Minibinder design against a bacterial beta-lactamase hydrolase-like protein

The starting design is a 91-residue helical minibinder that rests its first, second and fourth helices and a connecting loop against the target, a bacterial beta-lactamase hydrolase-like protein phosphatase-like domain-containing protein. All structures and binding changes here are predicted and scored by computer, not measured at the bench.

Target sequence: MMSDAFSAIHNYRAVDDRLGTSGQPTEAQLADVARAGFMTVINLALHDDPRYSLADEAGTVRSLGLDYVHIPVQFVAPKQSELLAFFDAMDARTEEKVWMHCAANYRVTVFLGLYRMVRQGWPRERAFELMDGLWKPNDVWAAFIEEALAKKPSP

Starting binder: GESDEERIERNLARFREMLKEYPPRNAVRWLLKQFEDSAELQVRAAERVAKEYGPKSPEILRALVKFLKKYVGERNEEARSLIEELEKLLQ

Structure prediction before any mutation:
Amino acid sequence: MMSDAFSAIHNYRAVDDRLGTSGQPTEAQLADVARAGFMTVINLALHDDPRYSLADEAGTVRSLGLDYVHIPVQFVAPKQSELLAFFDAMDARTEEKVWMHCAANYRVTVFLGLYRMVRQGWPRERAFELMDGLWKPNDVWAAFIEEALAKKPSP
Amino acid sequence: GESDEERIERNLARFREMLKEYPPRNAVRWLLKQFEDSAELQVRAAERVAKEYGPKSPEILRALVKFLKKYVGERNEEARSLIEELEKLLQ
Repeated sequence: MMSDAFSAIHNYRAVDDRLGTSGQPTEAQLADVARAGFMTVINLALHDDPRYSLADEAGTVRSLGLDYVHIPVQFVAPKQSELLAFFDAMDARTEEKVWMHCAANYRVTVFLGLYRMVRQGWPRERAFELMDGLWKPNDVWAAFIEEALAKKPSP
Repeated sequence: GESDEERIERNLARFREMLKEYPPRNAVRWLLKQFEDSAELQVRAAERVAKEYGPKSPEILRALVKFLKKYVGERNEEARSLIEELEKLLQ
């Protein structure tokens, strides 16, 4: 049985031909992402997490010919402004392959789910399906989701 | 130090190695980013790639057009001229 290059990336969840999601890839795994034709990496994690953070992820990603978008989201205190920055980054890249990650794919599953609901009109259950078998939002993240859904999108 | 031509040659050598492993769009973007300090050098590097790979690799030409527009812009006359030439080759 052959494994694909992405199955070993921490908490990898395939989305479709254009989008990939995961926890923190290694430097070698970022090279695999580049080989697959991804053109942008969006990272929602902080750069100072000794368990997950790479020494210079921006440099690594750019050396592979990818664009690097860093939107550092504090896990205990996500902000709506960070969500809007993510929406802007996604809206700018509708014609290219985008890899999204954080430390464990928890923040990404929320942000992408909200993008799907708010920008693309997806029903709620489908929009957040990547969370299934991965995690359930705590009270902070549940409130964050409800706050985002109560507001109109703004670029 | 390193002359402009030596800088171009060094980065072209790495570009050729990247093409063996990475998609052309990644390699082209990487190459042009090495010269983000100089639109002139970005255009010169792009011209060298177009001459070396031009009629044999439409994917490389499309990437050159895309990233010349993005990083140099068509208000730069040398870039605009090169983009027009590349687009004719892609027809």

Binder Glu21 forms a salt bridge with target Arg35, while Tyr22 lies against target Ala34, Arg35 and Leu64. Binder Arg25, Arg29 and Phe67 gather around target Met39. Each round makes swaps in the parent, the best binder so far.

Round 1 swaps Met18 to Glu, Glu21 to Gln and Arg25 to Leu. The old residues respectively graze target Ser63 and Leu64, pair with Arg35 and lean on Met39. Predicted affinity falls sharply, and the parent stays. The variant cannot be placed reliably; losing the charge pair with Arg35 may contribute.

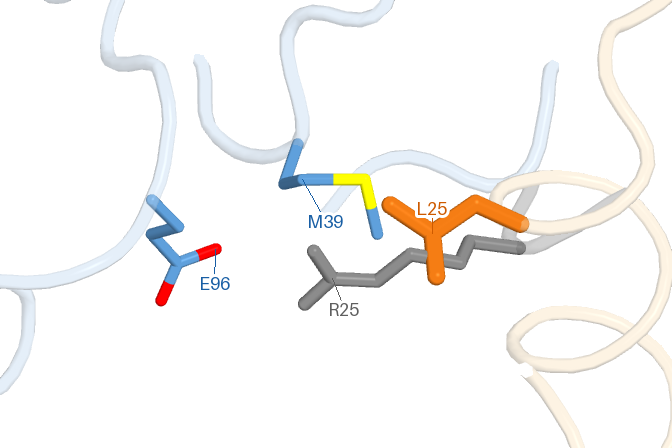
Arg25 to Leu near target Met39 and Glu96, with the old side chain gray, the new one orange and target residues blue. Here and below, any dashes link polar atoms that lie close in one sampled model; the text counts only contacts that most of the models share.

Round 2 swaps Arg29 to Asn, Lys66 to Arg and Lys70 to Arg. Arg29 contacts target Met39 and Glu96, while neither lysine has a steady partner. The variant is superior by the score and becomes the parent. Asn29 sits against target Met39 and hydrogen-bonds to Asp67 and the Gly65 backbone. Both arginines pair with target Glu96, and binder Lys33 and Tyr71 now reach Asp67. The compact amide may let these acidic residues find new partners, though no swap is isolated.

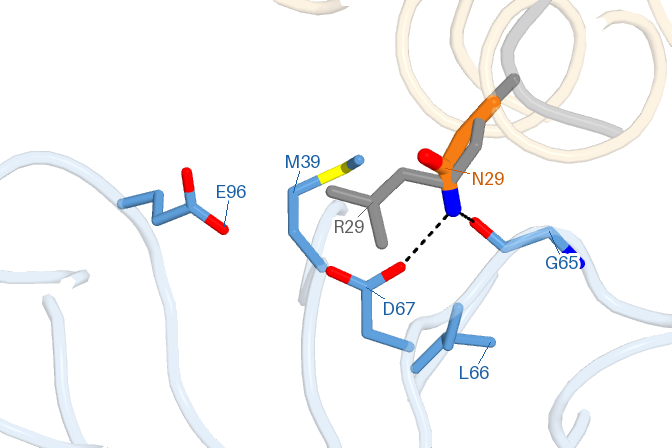
Arg29 to Asn with target Met39, Gly65, Leu66, Asp67 and Glu96.

Round 3 swaps Glu9 to Arg, Val65 to Ile and Tyr71 to Lys. Only Tyr71 has a steady contact, a hydrogen bond to target Asp67. A weaker binder is expected, so the parent is kept. Lys71 forms a salt bridge with Asp67 but sits near the target's positive Arg93, and binder Asn29 loses its bond to Asp67. Either could offset the new pair.

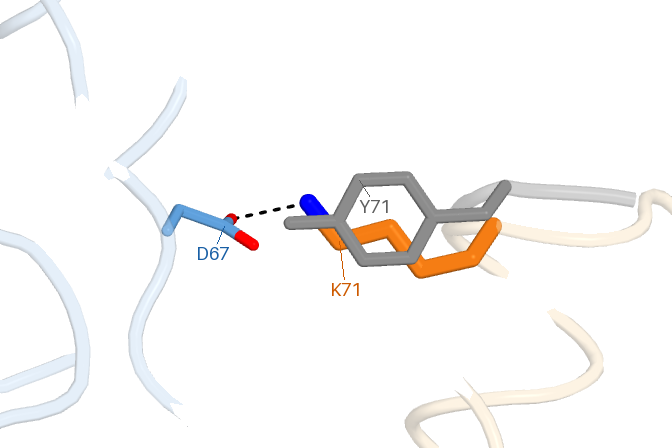
Tyr71 to Lys beside target Asp67.

Round 4 swaps Asn29 to Arg, Leu61 to Ile, Arg66 to Lys and Arg70 to Lys. Asn29 holds target Met39, Gly65 and Asp67, both arginines pair with Glu96, and Leu61 has no partner. Predicted affinity falls. Arg29 pairs with Asp67, but binder Lys33 and Tyr71 release it, and neither new lysine bridges to Glu96. Undoing the round 2 network is the likely cost.

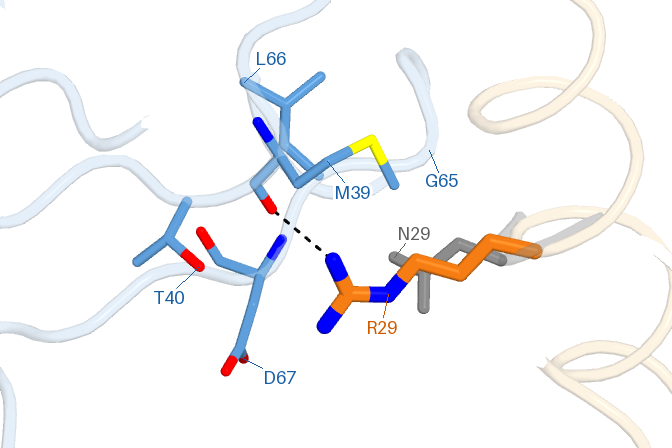
Asn29 to Arg with target Met39, Thr40, Gly65, Leu66 and Asp67.

Round 5 swaps Asp4 to Glu, Pro24 to Ala, Pro55 to Lys and Ala63 to Gly, all at positions without steady target contact. This variant is expected to be a stronger binder and is carried forward. The new residues make no steady contacts either, but binder Asn26 settles against target Gly65, and Arg66 against Met39. The helices may shift subtly; the contacts do not reveal which swap matters.

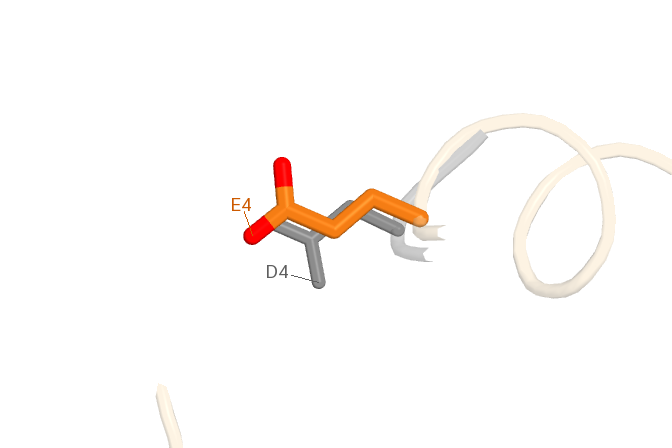
Asp4 to Glu, with no target residue near enough to draw.

Round 6 swaps Arg25 to Pro, Tyr71 to Lys and Glu87 to Arg. Arg25 touches target Met39, Tyr71 bonds to Asp67, and Glu87 is off the interface. The result is far inferior by the score. Pro25 still meets Met39, but Lys71 finds no partner, and binder Asn29 and Arg66 lose their bonds to Asp67. Proline may alter how the second helix begins.

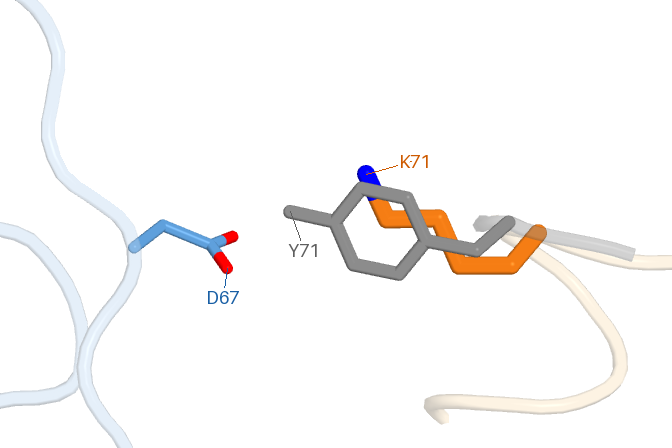
Tyr71 to Lys next to target Asp67.

Round 7 swaps Asn26 to Tyr, Lys33 to Asn, Arg66 to Leu and Arg70 to Asp. Asn26 hydrogen-bonds to the backbone of target Phe38, and the basic residues pair with target Asp67 or Glu96. Predicted affinity drops steeply, and no dependable binding mode emerges. Tyrosine may be too bulky here, and the acidic patch loses its complementary charges.

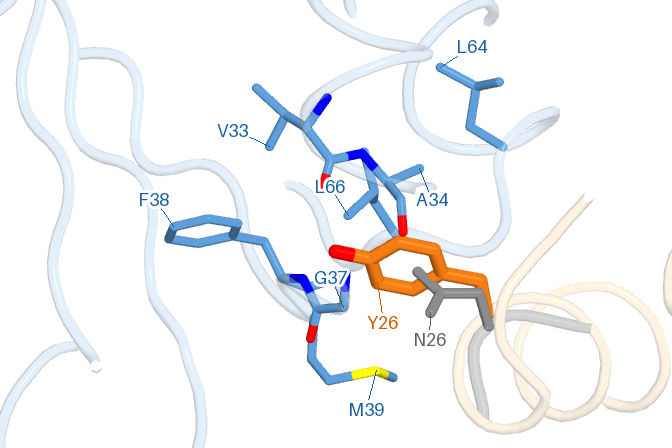
Asn26 to Tyr, laid onto the parent's pose, with target Val33, Ala34, Gly37, Phe38, Met39, Leu64 and Leu66.

Round 8 swaps Glu21 to Gln, Arg25 to Ile and Arg70 to Glu. Their target partners include Arg35, Met39 and Glu96, respectively. A much weaker binder is expected. Ile25 keeps the Met39 contact, but Gln21 only brushes Arg35, and Glu70 puts a negative charge beside Glu96, probably turning attraction into repulsion.

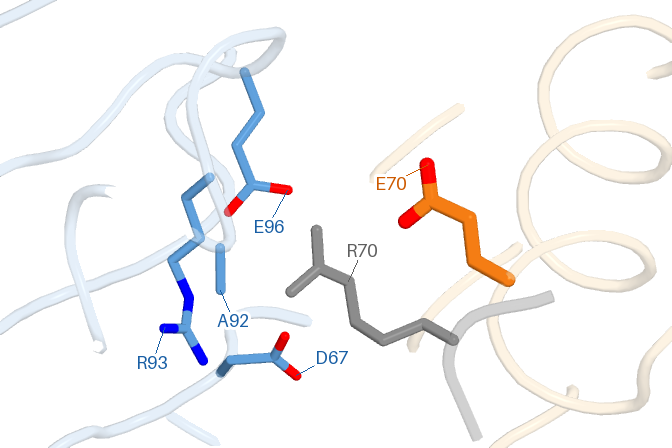
Arg70 to Glu with target Asp67, Ala92, Arg93 and Glu96.

Round 9 swaps Glu21 to Lys, Pro23 to Glu, Lys33 to Glu and Arg70 to Lys. The first two touch target Arg35, while Lys33 pairs with Asp67 and Arg70 with Glu96. By the score, the variant is far inferior. Its placement is uncertain, plausibly because the reversed charges at 21 and 33 would repel their former partners.

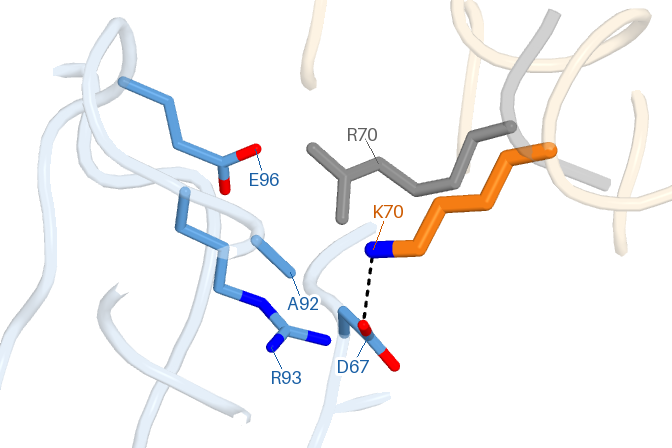
Arg70 to Lys with target Asp67, Ala92, Arg93 and Glu96.

Round 10 swaps Met18 to Arg, Lys33 to Ala, Asp37 to Glu and Arg66 to Leu. Met18 skims target Ser63 through Gly65, Lys33 and Arg66 both pair with Asp67, and Asp37 has no partner. Predicted affinity falls a long way. Arg18 gains a hydrogen bond to the Ser63 backbone, but Ala33 and Leu66 lose touch with the target, which likely outweighs it.

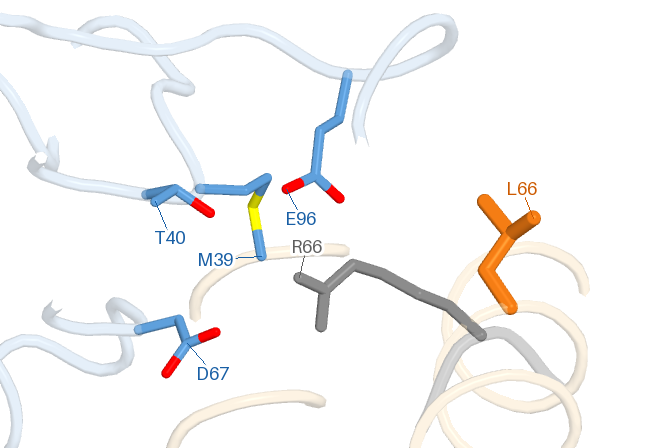
Arg66 to Leu with target Met39, Thr40, Asp67 and Glu96.

Round 11 swaps Met18 to Phe, Lys33 to Asn and Tyr71 to Lys. Met18 hardly reaches target Leu64, and the other two bond to Asp67. Predicted affinity rises, making this the parent. Phe18 rests against Leu64, and Lys71 takes over the Asp67 salt bridge from position 33, although binder Arg70 loses its bridge to Glu96. Since Lys71 also appears in two weaker variants, the gain may reflect the hydrophobic contact or the paired relocation of charge.

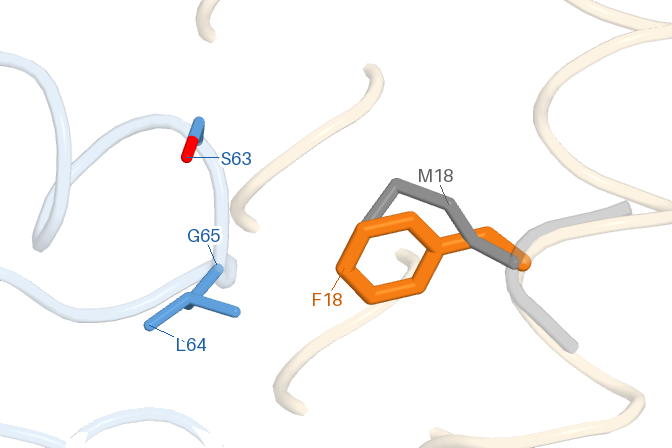
Met18 to Phe with target Ser63, Leu64 and Gly65.

Round 12 swaps Glu21 to Asp, Arg25 to Lys, Glu36 to Asp and Arg66 to Lys. The glutamates pair with target Arg35 and Arg62, both arginines touch Met39, and Arg66 bridges Asp67 and Glu96. The variant is expected to bind far more weakly. Neither aspartate keeps its salt bridge, Lys25 stays on Met39, and Lys66 retains only Glu96. With every charge preserved, reach and shape appear to matter.

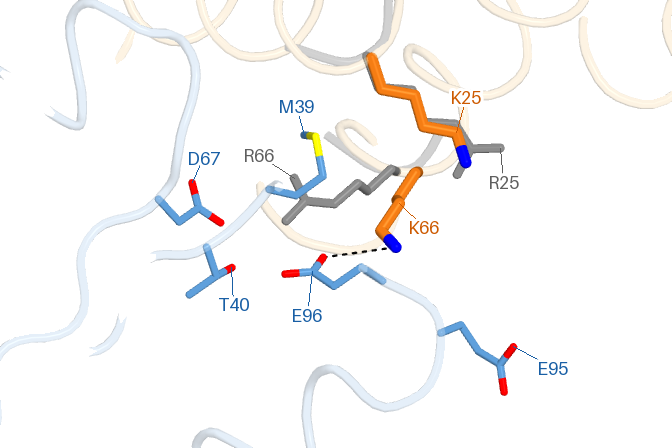
Arg66 to Lys and Arg25 to Lys with target Met39, Thr40, Asp67, Glu95 and Glu96.

Round 13 swaps Pro23 to Asp, Trp30 to Ser, Arg66 to Leu and Lys71 to Phe. Pro23 lies against target Arg35, Trp30 against Ser63, and both basic residues pair with Asp67. Predicted affinity plunges. No trustworthy complex results, perhaps because packing and charge pairing are stripped away together.

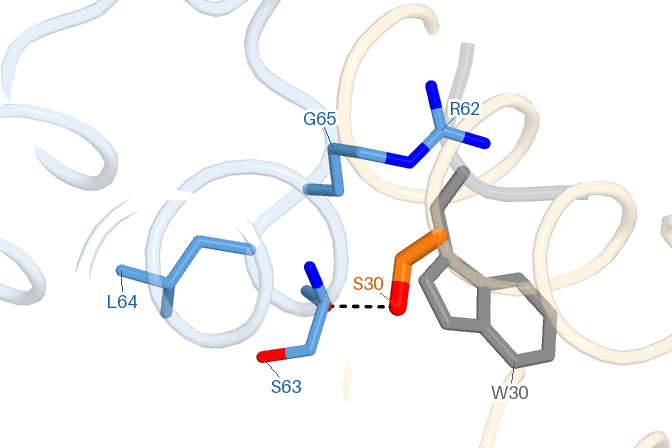
Trp30 to Ser with target Arg62, Ser63, Leu64 and Gly65.

Round 14 swaps Asn29 to Arg, Arg66 to Leu and Glu87 to Arg. The first two share target Met39 and Asp67, while Glu87 has no contact. The design scores as far inferior. Arg29 spreads across the target and pairs with Glu96, but binder Leu66 is disengaged and Lys71 loses its salt bridge. Depriving Asp67 of these polar partners is a likely cause.

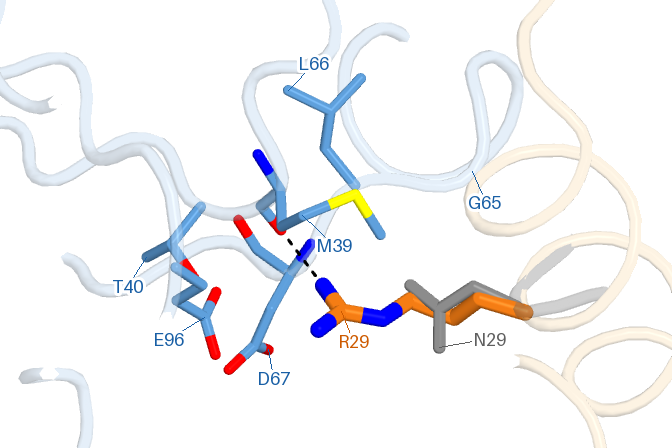
Asn29 to Arg with target Met39, Thr40, Gly65, Leu66, Asp67 and Glu96.

Round 15 swaps Phe18 to Ala, Asn29 to Lys and Glu36 to Asp. Phe18 touches target Leu64, Asn29 bonds to Gly65 and Asp67, and Glu36 pairs with Arg62. Much weaker binding is predicted. The pose is too uncertain to read, though each swap could remove a useful contact.

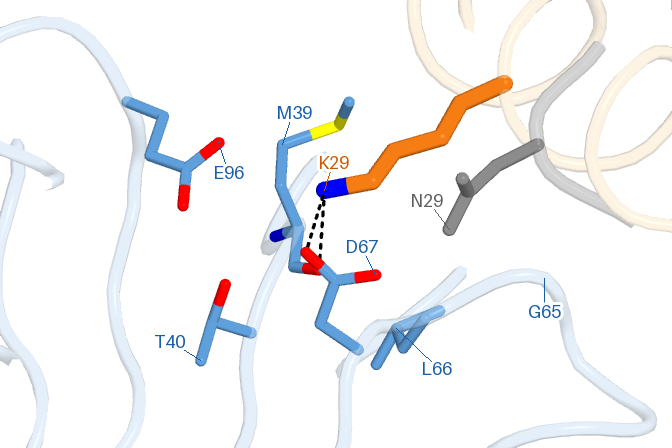
Asn29 to Lys with target Met39, Thr40, Gly65, Leu66, Asp67 and Glu96.

Round 16 swaps Asn29 to Ala, Arg66 to Thr and Arg70 to Ala. Asn29 and Arg66 engage target Met39 and Asp67, and Arg70 hydrogen-bonds to the Ala92 backbone. Predicted affinity falls heavily. Ala29 just grazes target Met39 and Gly65, and the other two make no steady contact, presumably being too short.

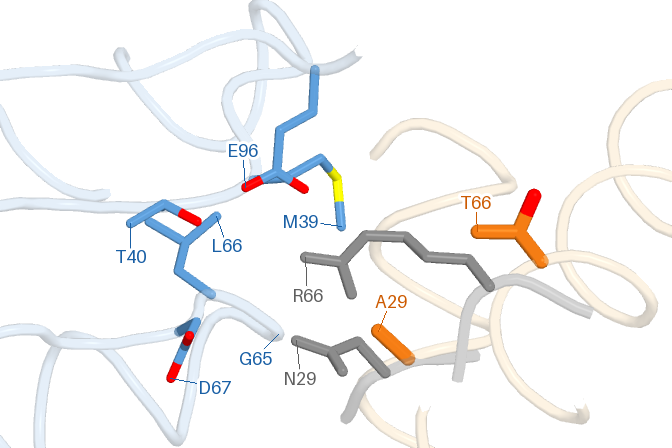
Asn29 to Ala and Arg66 to Thr with target Met39, Thr40, Gly65, Leu66, Asp67 and Glu96.

Round 17 swaps Arg25 to Lys, Trp30 to Phe and Leu61 to Val. Arg25 leans on target Met39 and Trp30 on Ser63; Leu61 has no partner. The outcome is greatly inferior by the score. Lys25 keeps Met39, but binder Asn29 slips off it, and Phe30 scarcely meets the target. The smaller ring may support this helix less well.

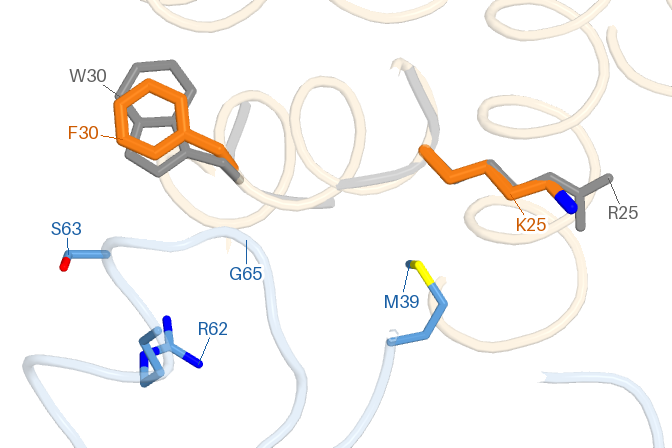
Trp30 to Phe and Arg25 to Lys with target Met39, Arg62, Ser63 and Gly65.

Round 18 swaps Glu21 to Ala, Arg66 to Met and Arg70 to Gln. Glu21 pairs with target Arg35, Arg66 with Asp67 and Glu96, and Arg70 touches Ala92 and Arg93. A far weaker binder is expected. Ala21 only brushes Arg35, and Met66 and Gln70 find no partners. Binder Arg25 picks up Glu96, apparently too little to replace the lost salt bridges.

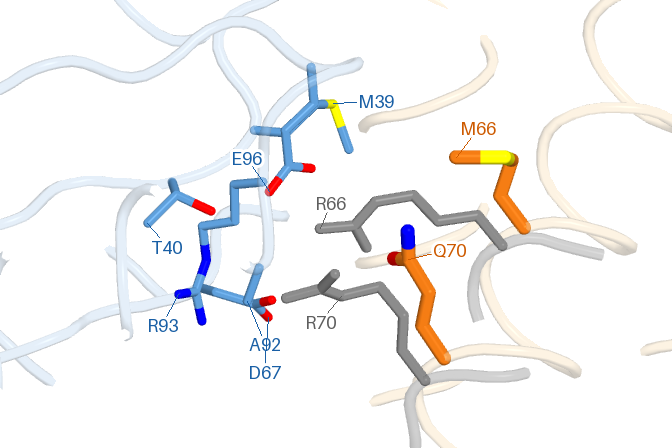
Arg66 to Met and Arg70 to Gln with target Met39, Thr40, Asp67, Ala92, Arg93 and Glu96.

The best design is the round 11 variant, which also carries the swaps of rounds 2 and 5. It is far superior to the start by the score, and its interface is predicted with confidence.

Final binder: GESEEERIERNLARFREFLKEYPARNAVNWLLNQFEDSAELQVRAAERVAKEYGKKSPEILRGLVRFLKRKVGERNEEARSLIEELEKLLQ

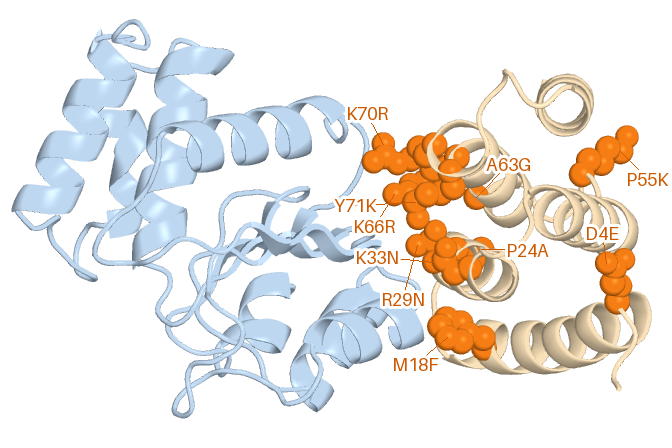
The final complex, target pale blue and binder pale orange, with side chains that differ from the start as orange spheres.

The predictions favor a binder that surrounds target Met39 and supplies partners for the acidic Asp67 and Glu96. That means a compact hydrogen-bonding Asn29 and a long, positive Arg66, which reaches all three, supported by Arg25 on Met39 and a lysine at 71 or 33 for Asp67. Binder Asn26 and Arg70 add hydrogen bonds to the target backbone. Along the target's helices, the predictions favor glutamates at 21 and 36 to reach Arg35 and Arg62, with ring packing from binder Phe18, Tyr22, Pro23 and Trp30. Because swaps come in groups, these individual roles are inferences. The predictions disfavor reversing or shortening the charged contacts, replacing Arg66 or Arg70, putting a long basic residue or alanine at 29, and shrinking the aromatic side chains at 18 and 30.